Mutating a minibinder against a Flavobacteriales VCBS repeat-containing protein

The target is a VCBS repeat-containing protein from a Flavobacteriales bacterium, possibly a single domain of it: MDLDTESTSASIDQYLAEEFVDSLKVGRSRLNSVMLKQVRTTDSVYVQLVFRSKEKRAWVDRNNSTWLKDGISGLHAELADFNNDGYKDVTFISATAARGANEVRRLFIYDPLSDQLRFITNSMNYPNLRYNPKLKCIDGLRVYGGSATEFLRLQGDSLFMFATVDLGEGVVVTTYDADPKGQVIHQDATYEGGYIRFDNYSPLEVLEGDW

The starting design is a minibinder of 72 residues: MSEINRRARARARRIAAELKERIGSESYTIRIGPPPITRDGEQYILIEVTVVSDDGDEVEETVEIPLAELER

The two are predicted to dock like this:
């Protein structure tokens, strides 16, 4: 006699730890919704993502996907306009490294043409992603033995790093638009500091406040 | 285990509905704390519900539910 595996298996080996829901802000206001469920199993943690559209009188699934996640952090879901198109996009923490100093996120951009979320395939390559309102881009901070502020733009379903401010033994500012190997546009070996996040790479401006 | 989680989730969603009505938001976060706390020899699960208004104001409710209550 075989047991019913639908409910029983999920019930025994799975635990819903966190749920984030929005039906107001994401994508088309009041016409889209997103649900993120962080589910803990015996061996893993994953995030279930459901993105929906309101069509006539019913919600219709547009995206239904599952993503592995570490078990250390919560979702820390964020809704923001990362690509400056006036629609709110979705991100959540996928993993942490360096004892939490390098949080990596999965980033999903709302695409109004398809009415779907589009996964940015390399978002986890750039720790500590945020929207940079000064440059109207995305930036990140990589912590190692110093730090690097990485300035990014969206190109299709990927992030492109177009500038960095690397702070180690001094500061080095590099851009990549003209030369994919990088062009150093400023350096100062006397610049002192450890973990500094920059809000601008030319001129150098330090990001003030909590980041 | 699944019945406990399902009942805790149901309680959390009721709390979220009450908070959303009070502040008029459609966004909420529910967290269920996996290590239970112990008080007077009884275990409790901690549930946190956060609702955020469009203006960024947060209202948070925390509830401790006896495990025995969720096992019924």
């Amino acid at each position: 006699m075989d047991l019913d595996t639908e409910s029983t298996s999920a019930s025994i080996d799975q635990y819903l730890a966190e749920e984030f829901v929005d039906s107001l802000k994401v994508g088309r206001s009041r016409l889209n919704s997103v649900m993120l469920k962080q589910v803990r199993t015996t061996d893993s943690v994953y995030v279930q993502l459901v993105f929906r559209s309101k069509e006539k009188r019913a919600w219709v699934d547009r995206n239904n996907s599952t993503w592995l996640k570490d078990g250390i952090s919560g979702l820390h879901a964020e809704l923001a306009d990362f690509n400056n198109d006036g629609y709110k996009d979705v991100t959540f923490i996928s993993a942490t490294a360096a004892r939490g100093a390098n949080e990596v996120r999965r980033l999903f951009i709302y695409d109004p043409l398809s009415d779907q979320l589009r996964f940015i395939t390399n978002s986890m390559n750039y720790p500590n992603l945020r929207y940079n309102p000064k440059l109207k881009c995305i930036d990140g901070l990589r912590v190692y033995g110093g730090s690097a502020t990485e300035f990014l733009r969206l190109q299709g379903d990927s992030l492109f790093m177009f500038a960095t401010v690397d702070l180690g033994e001094g500061v080095v500012v590099t851009t990549y638009d003209a030369d994919p190997k990088g062009q150093v546009i400023h350096q100062d070996a006397t610049y002192e500091g450890g973990y500094i996040r920059f809000d601008n790479y030319s001129p150098l401006e330090v990001l003030e406040g909590d980041w | 285990m699944s019945e406990i989680n399902r009942r805790a989730r149901a309680r959390a969603r009721r709390i979220a509905a009450e908070l959303k009505e009070r502040i008029g938001s459609e966004s909420y976060t529910i967290r269920i704390g996996p290590p239970p706390i112990t008080r007077d020899g009884e275990q409790y699960i901690l549930i946190e519900v956060t609702v955020v208004s469009d203006d960024g104001d947060e209202v948070e409710e925390t509830v401790e539910i006896p495990l025995a209550e969720l096992e019924r």

The site centers on a target strand running from Y15 to D22, and the loop just beyond it. The binder lays its first strand antiparallel to this one, with Y28, I30 and I32 making backbone hydrogen bonds to the target's V21, E19 and A17. At one end, binder E26 meets target S23 and L24. At the other, N5 and R9 of the binder's first helix rest on target L16.

All structures here are computed rather than measured, so every effect on binding is a prediction. Each variant is compared with its parent, the best design up to that point.

We begin with K20L, in the binder's first helix, where the lysine has no steady contact with the target. When you put K20L into the binder, predicted affinity rises sharply. The leucine makes no steady contact either, but the pose shifts: binder M1 settles on target Y15, E26 forms a salt bridge with target R30, and Y28 packs against target E19. The effect looks indirect, perhaps through how the helix sits on the binder's own sheet. This variant becomes the parent.

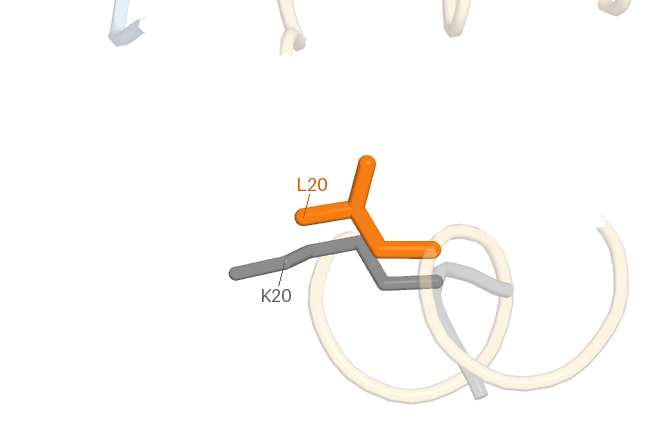
K20L, with no target residue near enough to draw; in the close-ups the old side chain is gray, the new one orange and target residues blue. These views use one predicted model apiece and draw its polar contacts as dashes; some don't hold up in repeat predictions, and the text doesn't count them.

Next come E26D and Y28H. In the parent, E26 hydrogen bonds to target S23, packs on S23 and L24 and pairs with R30, while Y28 lies over target E19 and V21 and hydrogen bonds to E19. What the pair produces in the model is much weaker binding. D26 keeps the salt bridge but loses L24 and the side-chain bond to S23, and H28 keeps V21 but loses E19. Both replacements are shorter, so lost reach is a plausible cause, though we cannot divide the blame.

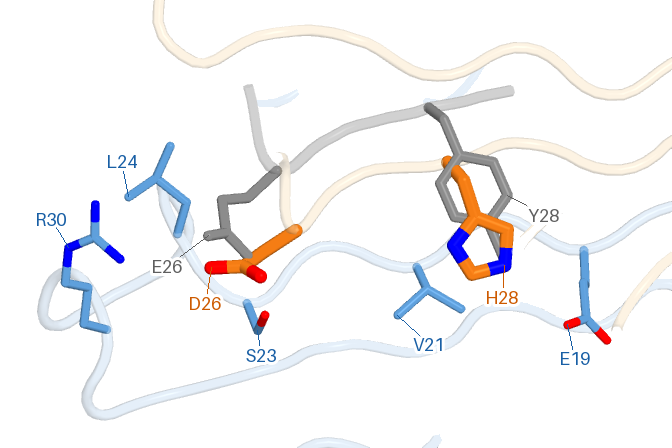
E26D and Y28H, with target E19, V21, S23, L24 and R30.

I30Y changes a residue in the middle of the paired strand, where the isoleucine packs on target E19 and bonds to its backbone. There is reason to expect that this mutation makes binding weaker. The tyrosine hydrogen bonds to E19 and packs on E19 and V21, but its backbone partner is now V21, and binder R9 leaves target L16. The strand seems to have slipped out of register, perhaps to accommodate the ring.

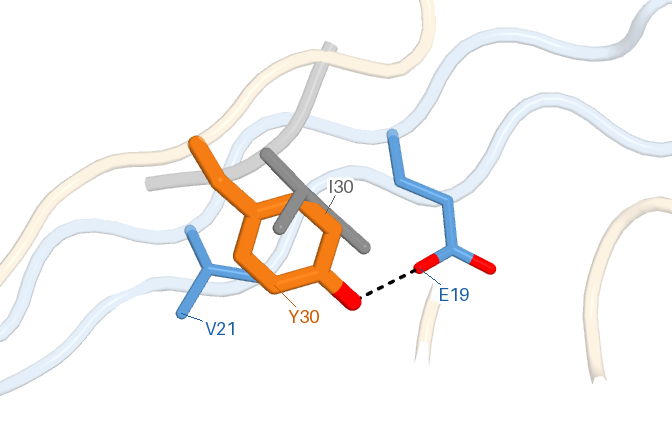
I30Y, with target E19 and V21 and the old binder laid onto the new pose.

N5D is paired with I32L. Binder N5 packs on target Y15 and L16 and hydrogen bonds to the L16 backbone; I32 packs on Y15 and pairs with the backbone of A17. If the binder takes on both, its engagement with the target will likely be badly impaired. D5 only grazes A17, and L32 packs on A17 without the backbone bond. Aspartate cannot donate a hydrogen bond as asparagine does, and leucine favors strands less than isoleucine, so either could be responsible.

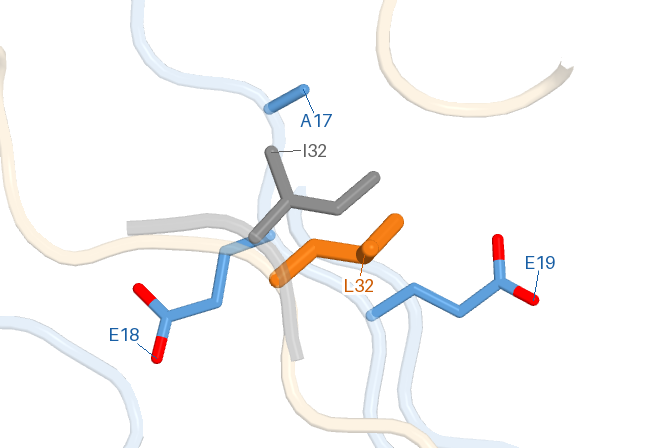
I32L, with target A17, E18 and E19 and the old binder laid onto the new pose.

E26F and Y28Q replace the binder glutamate that meets target S23, L24 and R30 and the tyrosine that covers E19 and V21. When you put these into the binder, predicted affinity falls steeply. The model cannot place the complex with confidence, so there are no new contacts to interpret. Removing a charge partner and an aromatic surface together may leave this end of the strand poorly anchored.

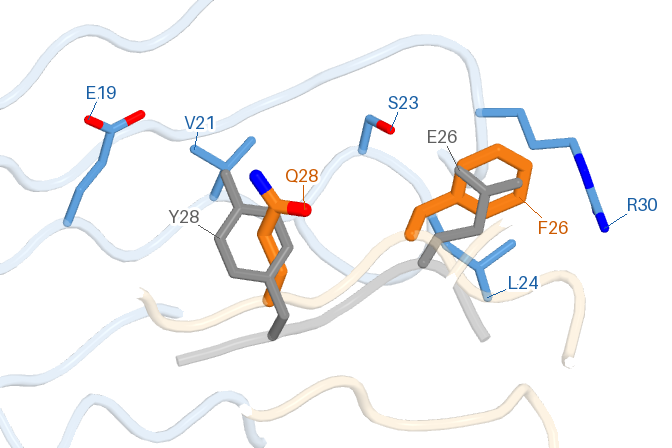
E26F and Y28Q, with target E19, V21, S23, L24 and R30.

The next variant combines N5E with P34Y. The asparagine sits on target Y15 and L16, and the proline, just past the binder's first strand, also packs on Y15. What these mutations produce is weaker predicted binding. E5 packs on L16 and A17 without the hydrogen bond, while Y34 packs on L16 and makes a backbone bond to target Q14. Both leave Y15, as does binder M1, and the new contacts apparently do not compensate.

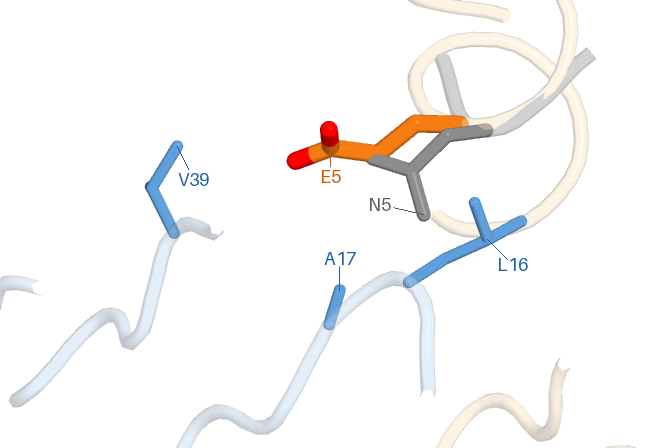
N5E, with target L16, A17 and V39 and the old binder laid onto the new pose.

I47V trims a residue in the binder's third strand that has no steady target contact. There is reason to expect that it makes binding neither stronger nor weaker. The valine also stays clear of the target, and although binder I32 gains a hydrogen bond involving target Y15, the variant is not carried forward.

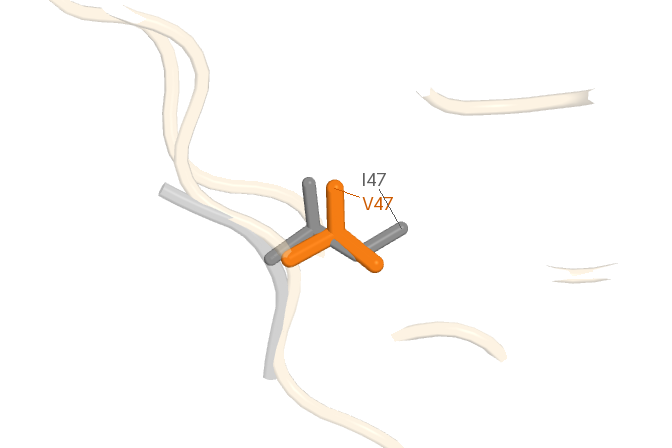
I47V, with no target residue near enough to draw.

S2K comes with R31E. Binder S2 only brushes target D13 and Q14, whereas R31 packs on target E18 and forms a salt bridge with it. If the binder takes on this pair, its engagement will likely be greatly impaired. K2 finds no steady partner, E31 hardly reaches A17 and E18, and binder M1 and N5 come off Y15. The charge reversal is the natural suspect, since it puts an acid opposite an acid, but it is not tested alone.

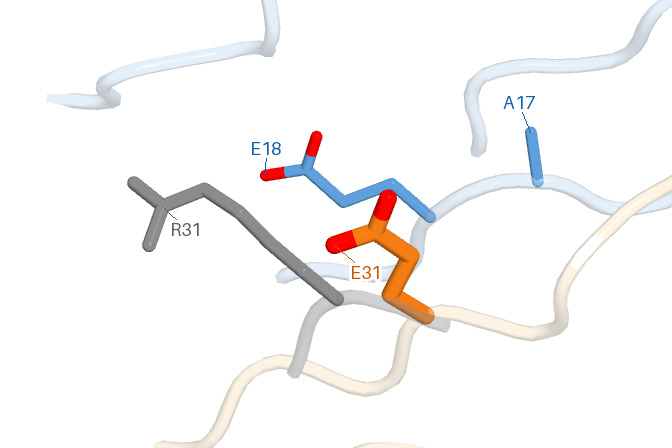
R31E, with target A17 and E18.

Now take E26L with I30W, replacing the binder's partner for target S23 and R30 and the isoleucine on E19. When you put these in, modelled affinity drops a long way. L26 packs on S23, L24 and R30 but cannot form the salt bridge, which passes to binder D54. W30 spreads over target A17, E18 and E19 and keeps its backbone bond, while M1 and N5 lose Y15. As with tyrosine, a large ring at position 30 may disturb the fit, though the missing glutamate could matter as much.

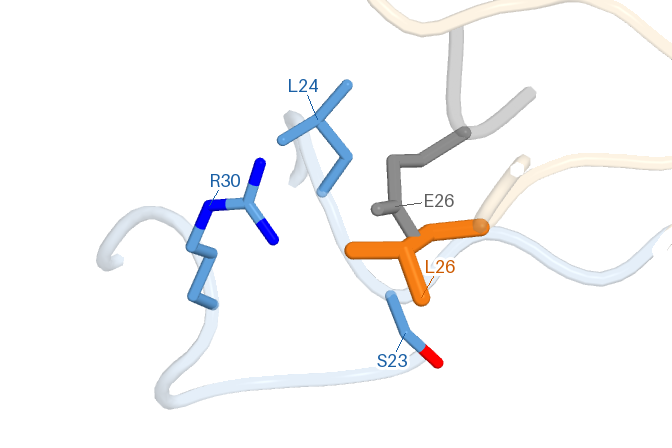
E26L, with target S23, L24 and R30.

S2Y and N5V both lie in the binder's first helix, where the serine skims target D13 and Q14 and the asparagine holds Y15 and L16. What they produce is essentially unaltered predicted binding, and the parent stays. Y2 has no steady contact and V5 packs only on L16. In the shifted pose, binder R9 pairs with target E19 and R31 reaches Y15, which may offset the losses. The hydrogen bond from N5 therefore looks dispensable, at least in this setting.

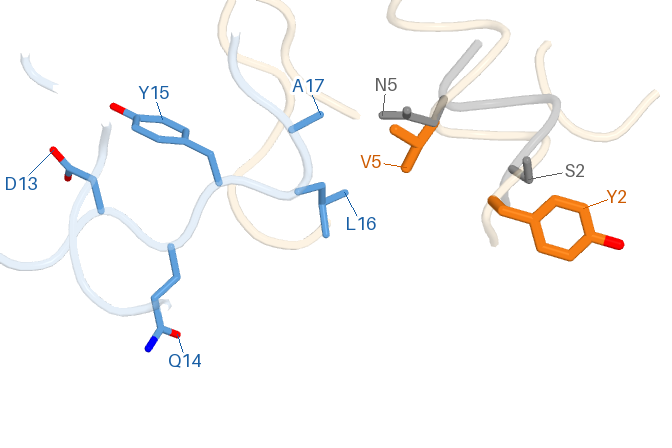
N5V and S2Y, with target D13, Q14, Y15, L16 and A17.

S27A and G33A sit at opposite ends of the binder's paired strand. S27 packs on target D22 and hydrogen bonds to it, and G33 lightly touches Y15. There is reason to expect that the two alanines make binding much weaker. A27 moves to target L24, A33 has no steady contact, and binder N5 loses Y15 and its bond to L16. Losing the hydroxyl that meets D22 could explain this, as could restricting a backbone that needs glycine's freedom.

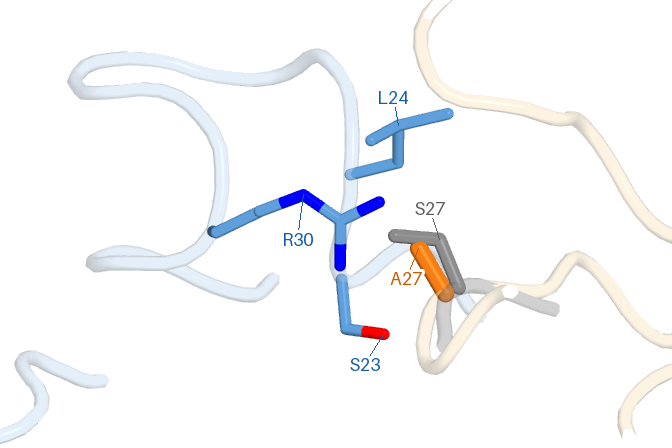
S27A, with target S23, L24 and R30 and the old binder laid onto the new pose.

I32V is combined with D54Q. The isoleucine packs on target Y15 and pairs with A17, and the aspartate, in a binder loop, just grazes target L24 and K25. If the binder takes on both, its engagement will likely be severely impaired. V32 makes backbone bonds to L16 and A17 but loses Y15, Q54 packs on L24, and binder Y28 stops packing on E19. Like leucine, valine here gives up Y15, which may matter, but the contacts do not readily explain so large a drop.

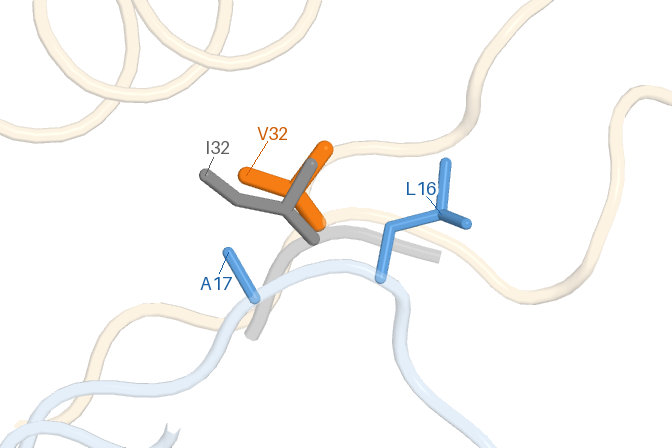
I32V, with target L16 and A17 and the old binder laid onto the new pose.

S27Q and P34A replace the binder serine that bonds to target D22 and the proline on Y15. When you put them in, predicted affinity rises. Q27 keeps the hydrogen bond to D22 and also packs on target F20. A34 stays on Y15, and the backbone of binder G33 gains a hydrogen bond to that tyrosine. Glutamine's longer reach and a loop freed of proline may both contribute. This is the new parent.

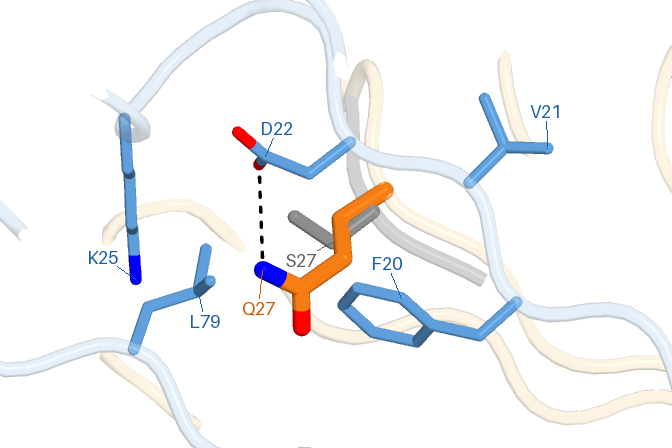
S27Q, with target F20, V21, D22, K25 and L79.

Q27S then restores the serine, giving up the glutamine that spans target F20 and D22, alongside E42R at a binder position with no steady target contact. What this produces in the model is weaker binding. S27 packs on D22 with neither the hydrogen bond nor the F20 contact, and R42 stays away from the target. That supports a role for the glutamine, although an indirect effect of E42R cannot be excluded.

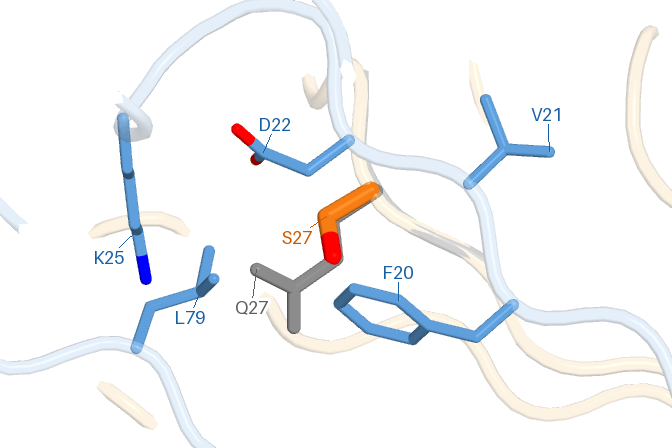
Q27S, with target F20, V21, D22, K25 and L79.

E26Y and R31N change the binder residues that form salt bridges with target R30 and E18, respectively. There is reason to expect that they make binding far weaker. Y26 holds S23 and packs on L24, and N31 still packs on E18, but both salt bridges are gone, along with the hydrogen bonds from binder N5 to L16 and G33 to Y15. Neutral packing seems a poor substitute for at least one of these charge pairs.

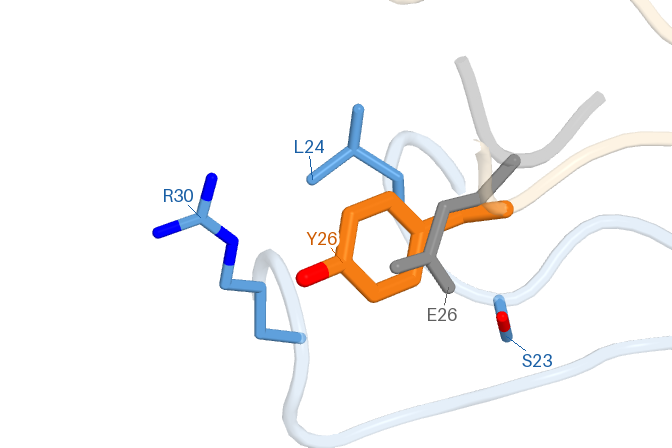
E26Y, with target S23, L24 and R30.

R9H and R13L remove two arginines from the binder's first helix. R9 packs on target L16, and R13 forms a salt bridge with E19 but lies close to the like charge of target K37. If the binder takes on both, its engagement will likely be enhanced. H9 keeps L16 and hydrogen bonds to E19, while L13 scarcely touches E19 and binder I30 no longer packs on it. My reading is that histidine supplies a polar partner for E19 while the repulsion from K37 is relieved, though neither mutation is isolated. This variant becomes the parent.

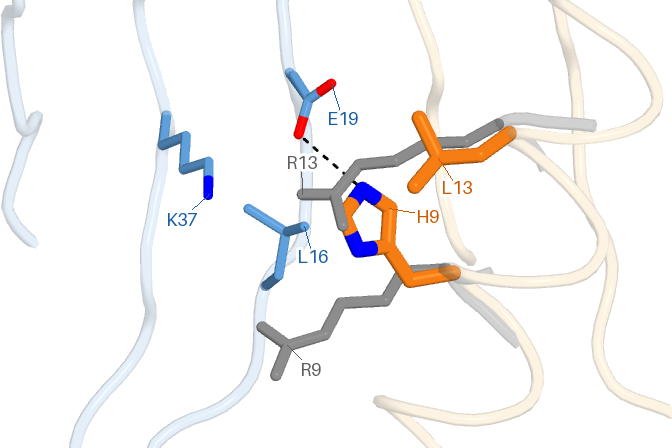
R9H and R13L, with target L16, E19 and K37.

E60S alters the binder's fourth strand, where the glutamate has no steady target contact. When you put it in, predicted affinity holds. The serine makes no steady contact either, as fits a position outside the interface, and the parent is retained.

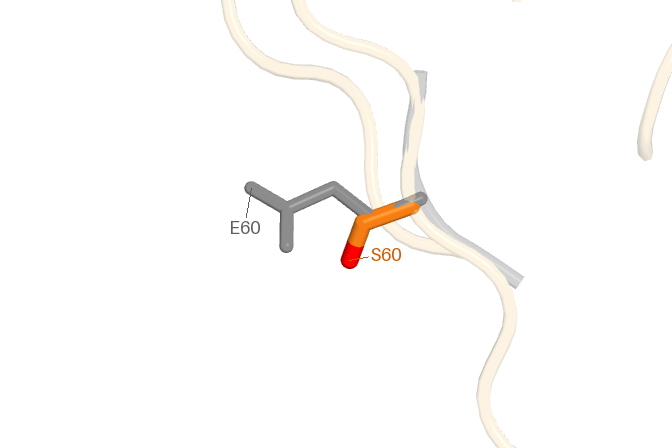
E60S, with no target residue near enough to draw.

The best design overall carries R9H, R13L, K20L, S27Q and P34A. It is predicted to bind far better than the start, with a confidently modelled interface: MSEINRRAHARALRIAAELLERIGSEQYTIRIGAPPITRDGEQYILIEVTVVSDDGDEVEETVEIPLAELER

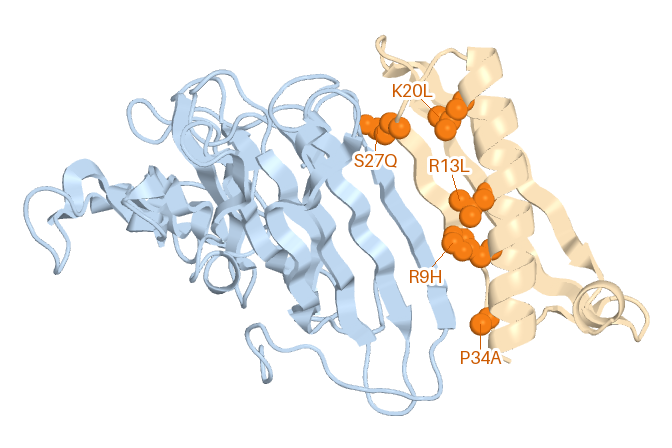
The whole final complex, with the target pale blue, the binder pale orange and the side chains that differ from the start as orange spheres.

What the predictions favor against this target is a strand held in register, with binder positions 26, 28, 30 and 32 bonded to the backbones of target S23, V21, E19 and A17. Along it they favor glutamate at 26 for S23 and R30, glutamine at 27 for F20 and D22, tyrosine at 28 over E19 and V21, and arginine at 31 for E18. Isoleucine is preferred at 30 and 32, followed by small residues at 33 and 34 against Y15. On the helix, they favor a neutral residue at 5 on L16, histidine at 9 between L16 and E19, and leucine at 13 and 20, the latter apparently acting indirectly.

The things to avoid are large rings at binder position 30, acids at 5 or 31, shorter side chains at 26 to 28, loss of the charge at 26, and probably positive charge near target K37. Most of these preferences come from paired mutations, so they are firmer as a pattern than at any single position.